Interviewer: The target is 6-pyruvoyl tetrahydropterin synthase from unclassified Candidatus Altiarchaeales: MKIEIHNMEFSAAHFLIEHDKCSRMHGHNWRLSVVGEGEIDKNGFVMDFSEFKRVVRGVVVKYDRRILIPTENEQIKIKEIDSELELSVGDKSYVFPKRDCLLLPLSNVTCEELAVLFWNEIRNKLGRVFESMEVLIEEKKGQGARYKKMVRGI

The starting minibinder is: GVTIDAADYTRDELLEALERHRDRPVTLRSARGRTVVIEEGSPELYQQIVDAYARAFDDGDPLRIR

This is the structural model for those sequences.
């Protein structure tokens, strides 16, 4: 049995490494959808929707109104000066307030890499409630990436 | 600079190793084989990087690299 939460939104800026048009700093209203699959329990539930929504919101809120910075990329050099981060990205450099940035364990802030990251963060907070879970990250309506993985080796 | 392999450390050990080298450039190799380049860091920056790293590796167990 599958249960779903759709259209959990956050507003964030990013840039893509090794991309002609999307390498400039820009923003999206990103959308997250989550599908959990499992067996119905004795009370008729896979999981309580209020708890499911609460966990997913708790992950999403960290990304809202942030500049998303991929740290696991040798083309990005990070220098902290007082309350600011200086980022050298190939021939470009940026300087932002530290608290406007969210440092991510990604090589590039793509829908694909975000989908995997959100899957892991949500899974870590939910534990082994679901048999499998699927995440969809959209940078705009109809454009995104899906990631599905078994939570249990069943 | 100095190269640190995150796979060799626990979360607290990784943070201590990063802070020990705060006065020099650090190249951090993640357990996924990716590279983080820090030209100049701080305790707060190192904590943010370690926390981000923990989120990526924790399949139900916080950053517990043996």
């Amino acid at each position: 049995m599958k249960i779903e939460i759709h259209n959990m939104e956050f507003s964030a800026a990013h840039f893509l490494i090794e991309h002609d048009k999307c390498s400039r700093m820009h923003g999206h209203n990103w959308r997250l959808s989550v599908v959990g699959e499992g067996e119905i329990d004795k009370n008729g539930f896979v999981m309580d929707f209020s708890e499911f929504k609460r966990v997913v919101r708790g992950v999403v809120v960290k990304y809202d109104r942030r500049i998303l910075i991929p740290t696991e990329n040798e083309q990005i050099k990070i220098k902290e000066i007082d309350s600011e981060l200086e980022l050298s990205v190939g021939d470009k450099s940026y300087v932002f307030p530290k608290r406007d940035c969210l440092l991510l364990p990604l090589s590039n802030v793509t829908c694909e890499e975000l989908a995997v990251l959100f899957w892991n963060e949500i899974r870590n907070k939910l534990g082994r409630v679901f048999e499998s879970m699927e995440v969809l990250i959209e940078e705009k309506k109809g454009q995104g990436a899906r990631y599905k993985k078994m939570v249990r080796g069943i | 600079g100095v190269t640190i392999d995150a796979a060799d450390y626990t979360r607290d050990e990784l943070l201590e190793a990063l802070e020990r080298h705060r006065d020099r450039p650090v190249t951090l190799r993640s357990a996924r084989g990716r590279t983080v380049v820090i030209e100049e860091g701080s305790p707060e920056l190192y904590q943010q990087i370690v926390d981000a790293y923990a989120r990526a590796f924790d399949d139900g167990d916080p950053l517990r690299i043996r």

Designer: All structures and binding outcomes here are computed, not measured.

Interviewer: Does a candidate with binder mutations A6V, R55E and F57R bind more tightly or more loosely?

Designer: More tightly, by prediction, so it becomes the working design. Position 55 trades a salt bridge with target Glu121 for one with Lys62, though it now shares nearby Glu121's charge. Position 57 gains backbone hydrogen bonds to target Arg123 and Asn124, while position 6 makes no steady contact. No single mutation can take the credit.

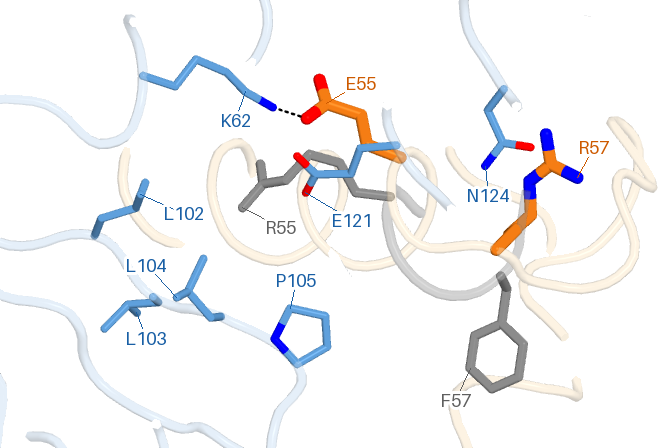
R55E and F57R, with old side chains gray, new ones orange, and target residues including Lys62, Glu121 and Asn124 blue. Dashes in these pictures mark polar contacts in a single prediction; the description keeps to bonds found in a majority of the models.

Interviewer: How does affinity change with T35R, E40K and R57N?

Designer: Predicted affinity falls, so the working design stands. All three positions keep their backbone hydrogen bonds, and Arg35 adds packing against target Glu74. Binder Asp58 loses its salt bridge to target Lys149, which may contribute.

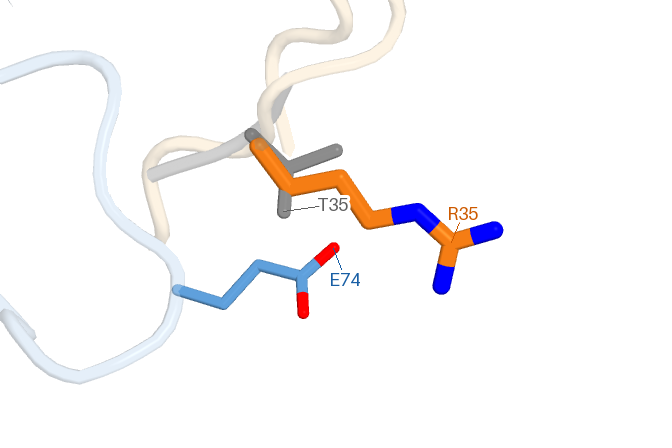
T35R beside target Glu74.

Interviewer: Would R34K, V36Q and E40W bind better or worse?

Designer: Far worse, the predictions say, with no reliable placement on the target. In the working design, Arg34 hydrogen-bonds to target Ser107, Val36 rests against Thr71, Ile76 and Ile78, and Glu40 pairs with Glu80's backbone. Disturbing any of these could be responsible.

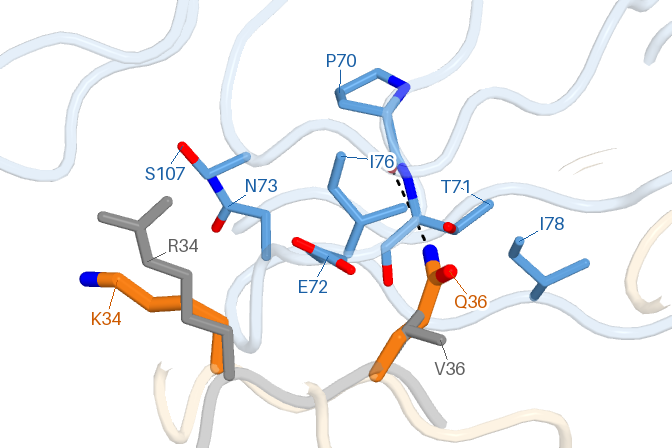
V36Q and R34K with target Thr71, Glu72, Ile76, Ile78 and Ser107.

Interviewer: Where does E40S alone rank?

Designer: Above the working design in predicted binding, and it is kept. Serine preserves the backbone pairing with target Glu80 and adds a side-chain hydrogen bond to that backbone. A small, neutral hydroxyl group seems to suit this loop position.

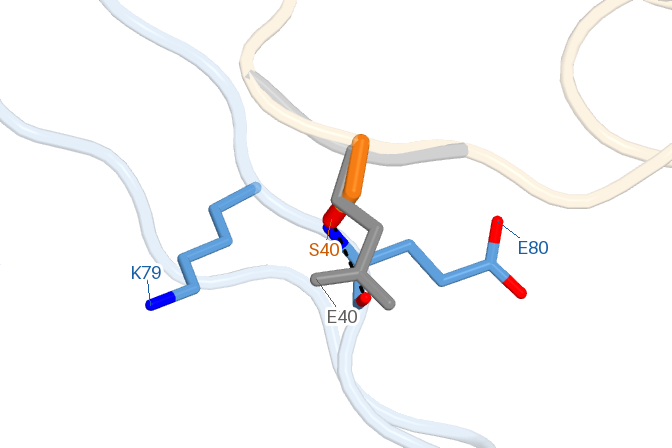
E40S beside target Lys79 and Glu80.

Interviewer: What are G41A, Q47E and D58K likely to do to binding?

Designer: They are predicted to enhance it, and all carry forward. The contacts don't explain why: positions 41 and 58 only graze the target, 47 has no steady contact, and some interactions disappear, including binder Ser42's hydrogen bond to target Lys98.

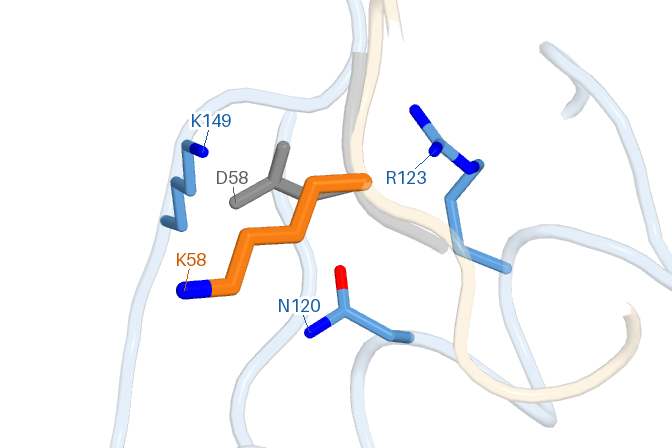
D58K with target Asn120, Arg123 and Lys149.

Interviewer: How is binding affected by R22E, V36S and L63F?

Designer: Very negatively, as modelled, so the candidate is dropped. Ser36 gives up valine's packing against target Ile76 and Ile78 and hydrogen-bonds to Thr71's backbone. Binder Val37 loses its backbone bond to target Ile76. Positions 22 and 63 make no lasting contact, though they could affect the binder's fold.

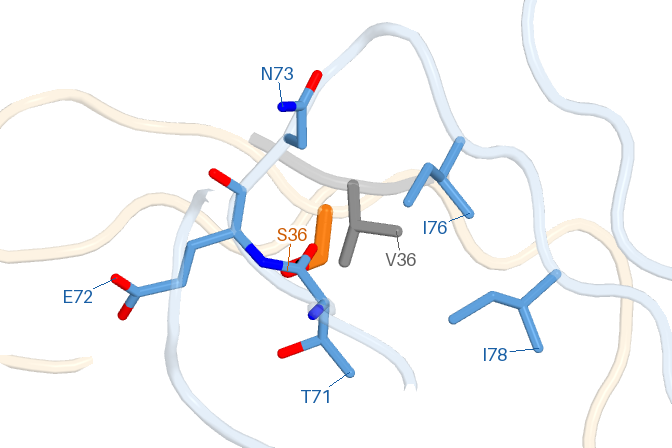
V36S with target Thr71, Ile76 and Ile78.

Interviewer: Is binding tighter or looser with S30Y, V36S and L63F?

Designer: Predicted binding is tighter, making this the working design. Tyr30 lies against target Glu72 as serine did, Ser36 again bonds to target Thr71, and binder Arg34 gains salt bridges to target Glu72 and Glu113. The previous candidate also has V36S and L63F, so the difference comes from adding Tyr30, retaining Arg22, or both.

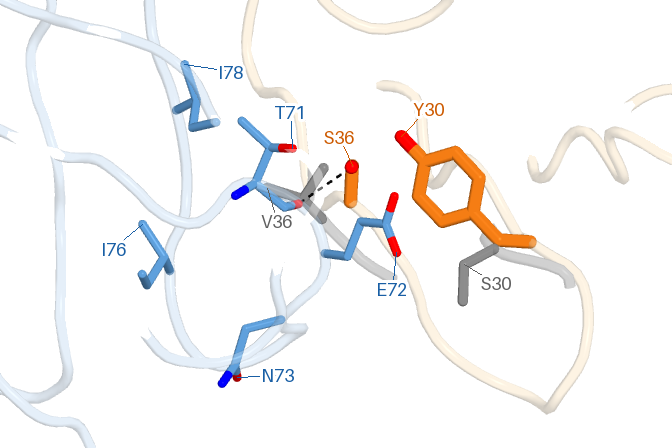
V36S and S30Y with target Thr71, Glu72, Ile76 and Ile78.

Interviewer: Describe the change in affinity from V37A, A52V and D59S.

Designer: Predicted affinity falls, and none is kept. Positions 37 and 52 retain their partners, but Ser59 loses aspartate's salt bridge to target Arg123. That may matter, though altered side-chain sizes at the other positions could too.

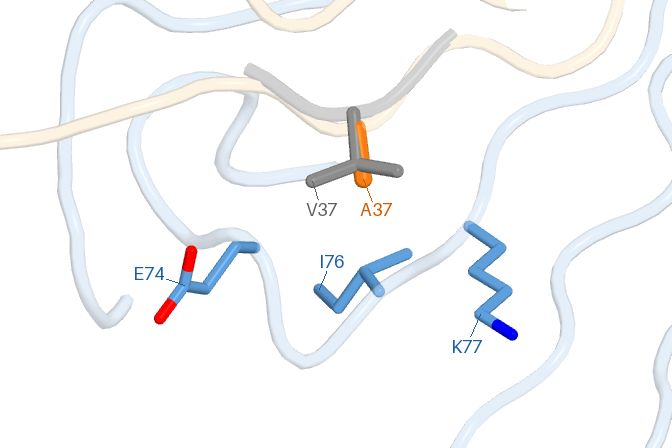
V37A with target Glu74, Ile76 and Lys77.

Interviewer: Would Y30L, L45V and A52I do better or worse?

Designer: Far worse in the predictions, which find no convincing complex. The working design sets Tyr30 against target Glu72, Leu45 against Glu80 and Leu103, and Ala52 against Pro105. The replacements are all hydrophobic, suggesting that shape matters too.

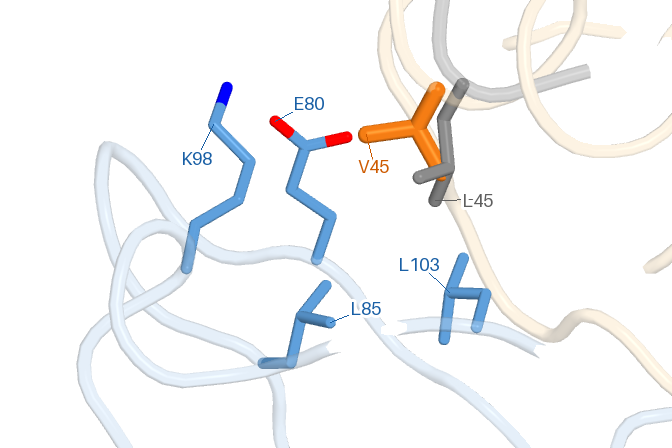
L45V with target Glu80, Leu85, Lys98 and Leu103.

Interviewer: How should Y30S, A56F and D59R be ranked?

Designer: Far below the working design, without a trustworthy predicted arrangement. Arg59 would put a positive charge where aspartate pairs with target Arg123, Phe56 adds bulk by target Pro105, and Ser30 removes the ring against target Glu72. Their effects can't be separated.

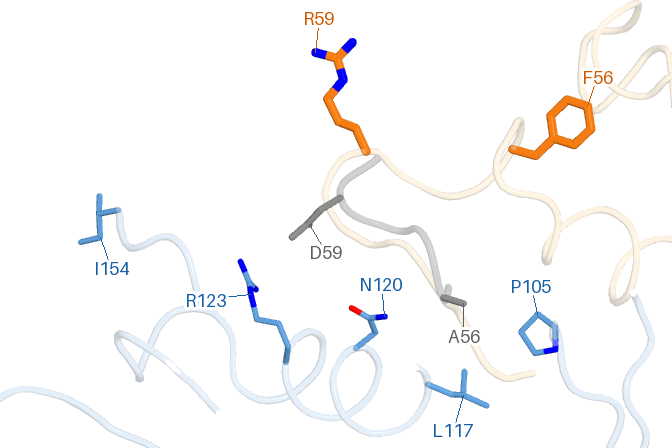
D59R and A56F with target Pro105, Leu117, Asn120 and Arg123.

Interviewer: What might L45G, Y53N and E55K do to binding?

Designer: They are expected to diminish it sharply, leaving the binder's position uncertain. Glycine removes the side chain that meets target Leu103, and lysine reverses the charge of a residue bonded to target Asn124. Binder Tyr53 only brushes the target but might support the fold.

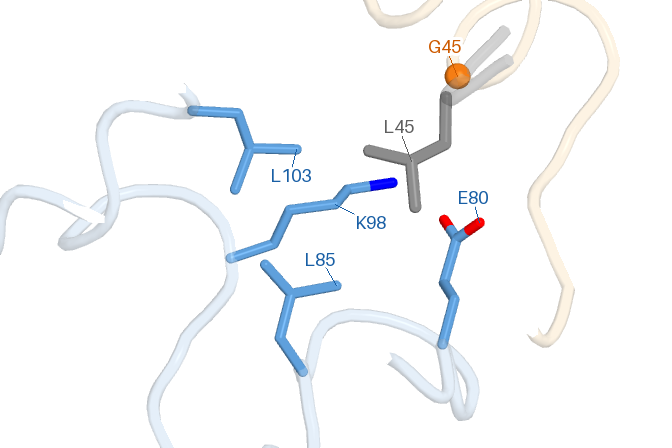
L45G laid onto the earlier design's pose, with target Glu80, Leu85, Lys98 and Leu103.

Interviewer: How do Y30N, T35A and E55L affect binding?

Designer: Very negatively, by prediction. Asn30 hydrogen-bonds to target Glu72 and Ala35 keeps its backbone pairing, but Leu55 loses glutamate's hydrogen bonds to target Asn124. Salt bridges from binder Arg57 and Asp59 also vanish, suggesting that this end of the helix loosens.

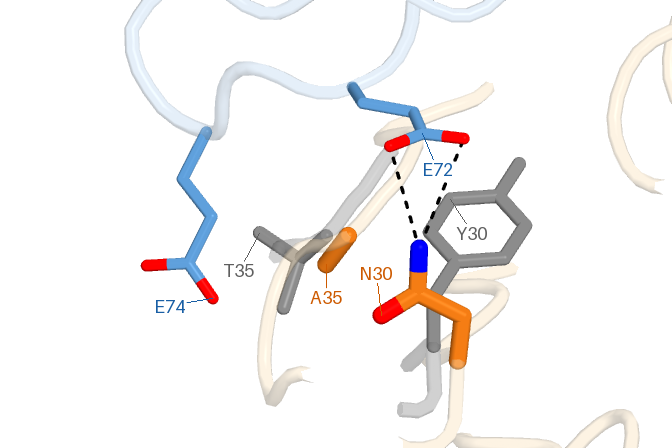
T35A and Y30N with target Glu72 and Glu74.

Interviewer: Do V37R, R57F and D59Y tighten or loosen binding?

Designer: Neither; predicted binding is about the same, and the working design stays. Arg37 adds a hydrogen bond to target Glu74's backbone but sits near positively charged Lys77. Positions 57 and 59 lose their salt bridges, while Tyr59 packs against and hydrogen-bonds to target Arg123. Gains and losses may cancel.

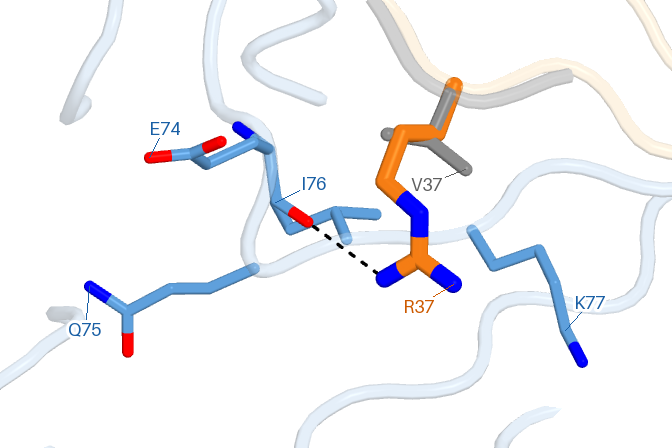
V37R with target Glu74, Gln75, Ile76 and Lys77.

Interviewer: What happens to affinity with I49A, E55D and K58V?

Designer: Predicted affinity falls steeply, and no dependable complex emerges. Each mutation shortens a contacting side chain: Ile49 meets target Leu103, while Glu55 and Lys58 meet target Asn124. Lost reach is a plausible cause.

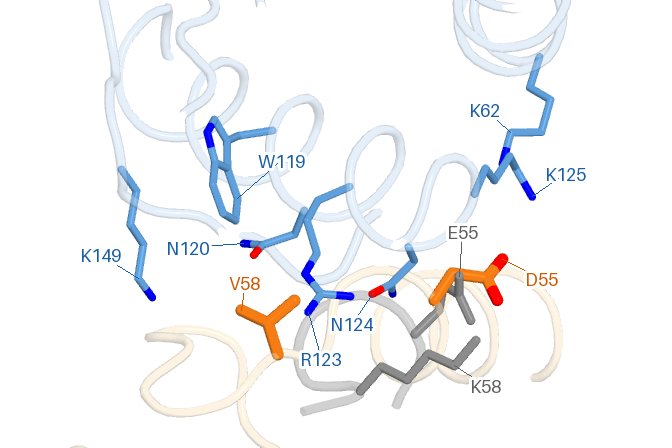
E55D and K58V with target Lys62, Asn120, Arg123 and Asn124.

Interviewer: Is binding better or worse with S36F, E39F and S40V?

Designer: Far worse, as computed, with no settled binding position. Ser36 and Ser40 lose the hydroxyls that bond to the target backbone, and a ring replaces Glu39 beside target Lys77 and Lys79. This stretch may not accommodate so much hydrophobic bulk.

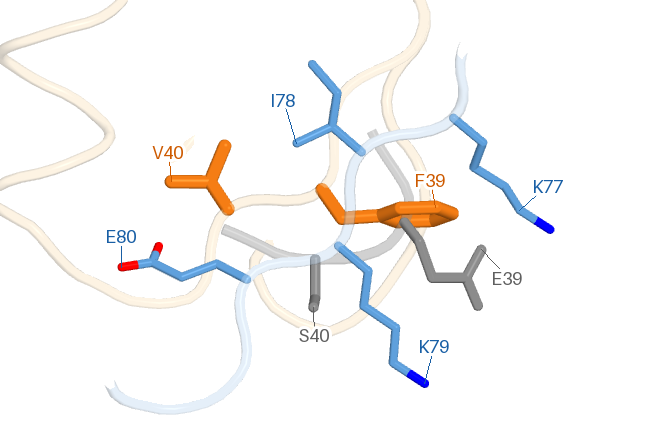
E39F and S40V laid onto the earlier design's pose, with target Lys77, Ile78, Lys79 and Glu80.

Interviewer: Where does S40D rank?

Designer: Far below the working design in predicted binding. Aspartate keeps the backbone pairing and touches target Lys79, but loses the side-chain bond to Glu80's backbone. Its negative charge may also be unwelcome beside that glutamate.

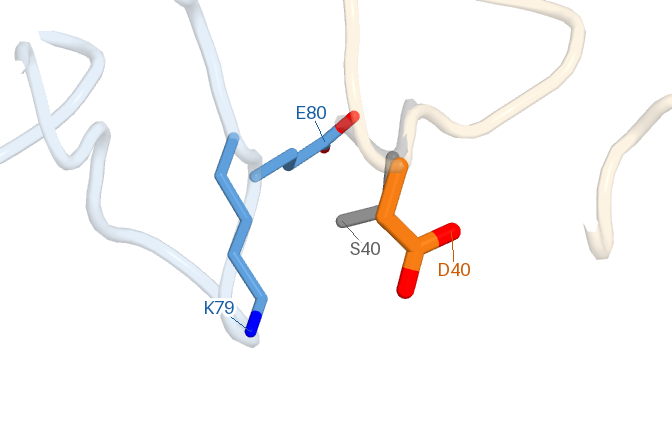
S40D beside target Lys79 and Glu80.

Interviewer: What's S40N likely to do?

Designer: It is predicted to diminish binding greatly. Asparagine is neutral and keeps serine's bonds to target Glu80, so neither charge nor hydrogen bonding alone explains this position. Serine's compactness may matter. As with S40D, binder Glu55 also stops packing against target Asn124.

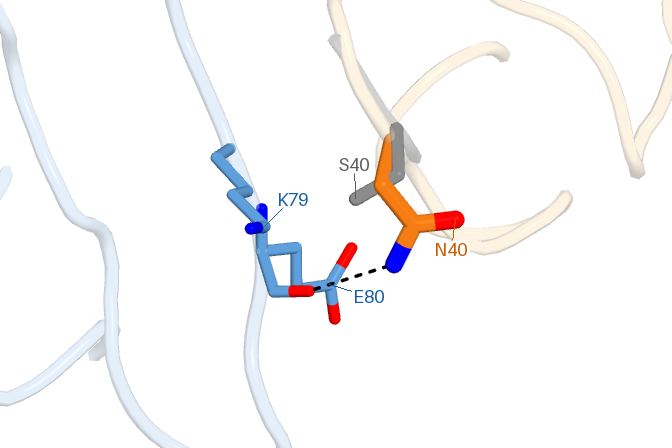
S40N beside target Lys79 and Glu80.

Interviewer: How is binding affected by L45M?

Designer: Hardly at all, by prediction, so leucine stays. Methionine keeps contact with target Glu80 and Leu103 and also reaches Leu85 and Lys98, with no evident benefit.

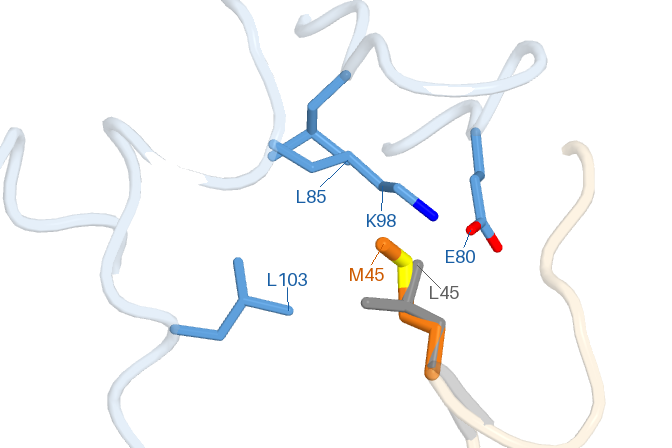
L45M with target Glu80, Leu85, Lys98 and Leu103.

Interviewer: Does a candidate with S40K, Y53L and A56F bind more tightly or more loosely?

Designer: More loosely, as modelled. Phe56 extends from target Pro105 to Leu117 and Glu121, while position 53 still only skims the surface. Lys40 lacks serine's extra hydrogen bond, binder Glu55 loses its side-chain bond to target Asn124, and binder Asp59 loses its salt bridge. Those losses may outweigh the added packing.

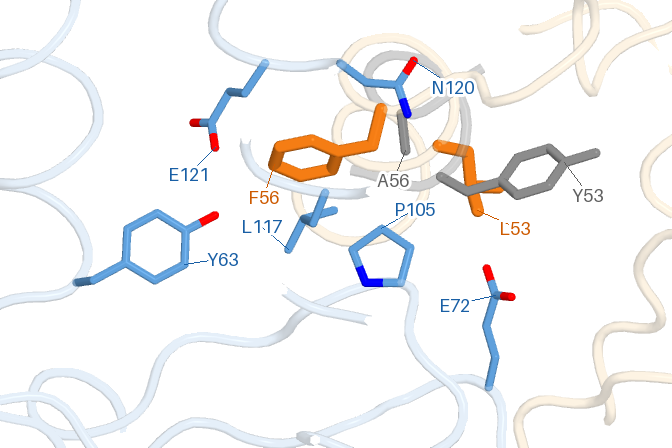
A56F and Y53L with target Glu72, Pro105, Leu117 and Glu121.

Interviewer: Which design is best overall?

Designer: The one carrying A6V, S30Y, V36S, E40S, G41A, Q47E, R55E, F57R, D58K and L63F. It is predicted to bind far better than the start, with a confidently modelled interface: GVTIDVADYTRDELLEALERHRDRPVTLRYARGRTSVIESASPELYEQIVDAYAEARKDGDPFRIR

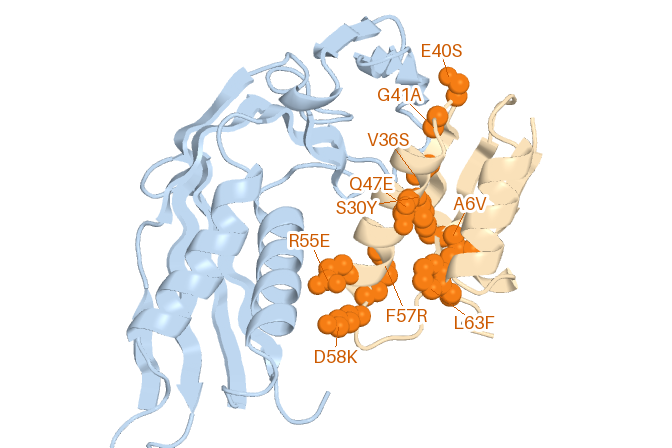
The final complex, with the target pale blue, the binder pale orange, and side chains that differ from the start as orange spheres.

Interviewer: What does this target want from a binder?

Designer: The predictions favor a strand and loop whose positions 35, 37, 39 and 40 pair with the target backbone at Asn73, Ile78 and Glu80. Serine at 40 is the clearest preference, beating glutamate, aspartate and asparagine in direct comparisons. Nearby, binder Arg34 bridges to target Glu72 and Glu113, Tyr30 rests against Glu72, and Ser36 offers a hydroxyl to Thr71.

Along the binder's helix, they favor leucine or methionine at 45 and isoleucine at 49 against target Leu103, with alanines at 52 and 56 against Pro105. Glutamate at 55 suits target Asn124, and aspartate, or perhaps tyrosine, at 59 suits Arg123. They disfavor candidates that shorten 45, 49 or 55, enlarge 36, 52 or 56, or put a positive charge at 59, although those warnings come from combined mutations and are less certain.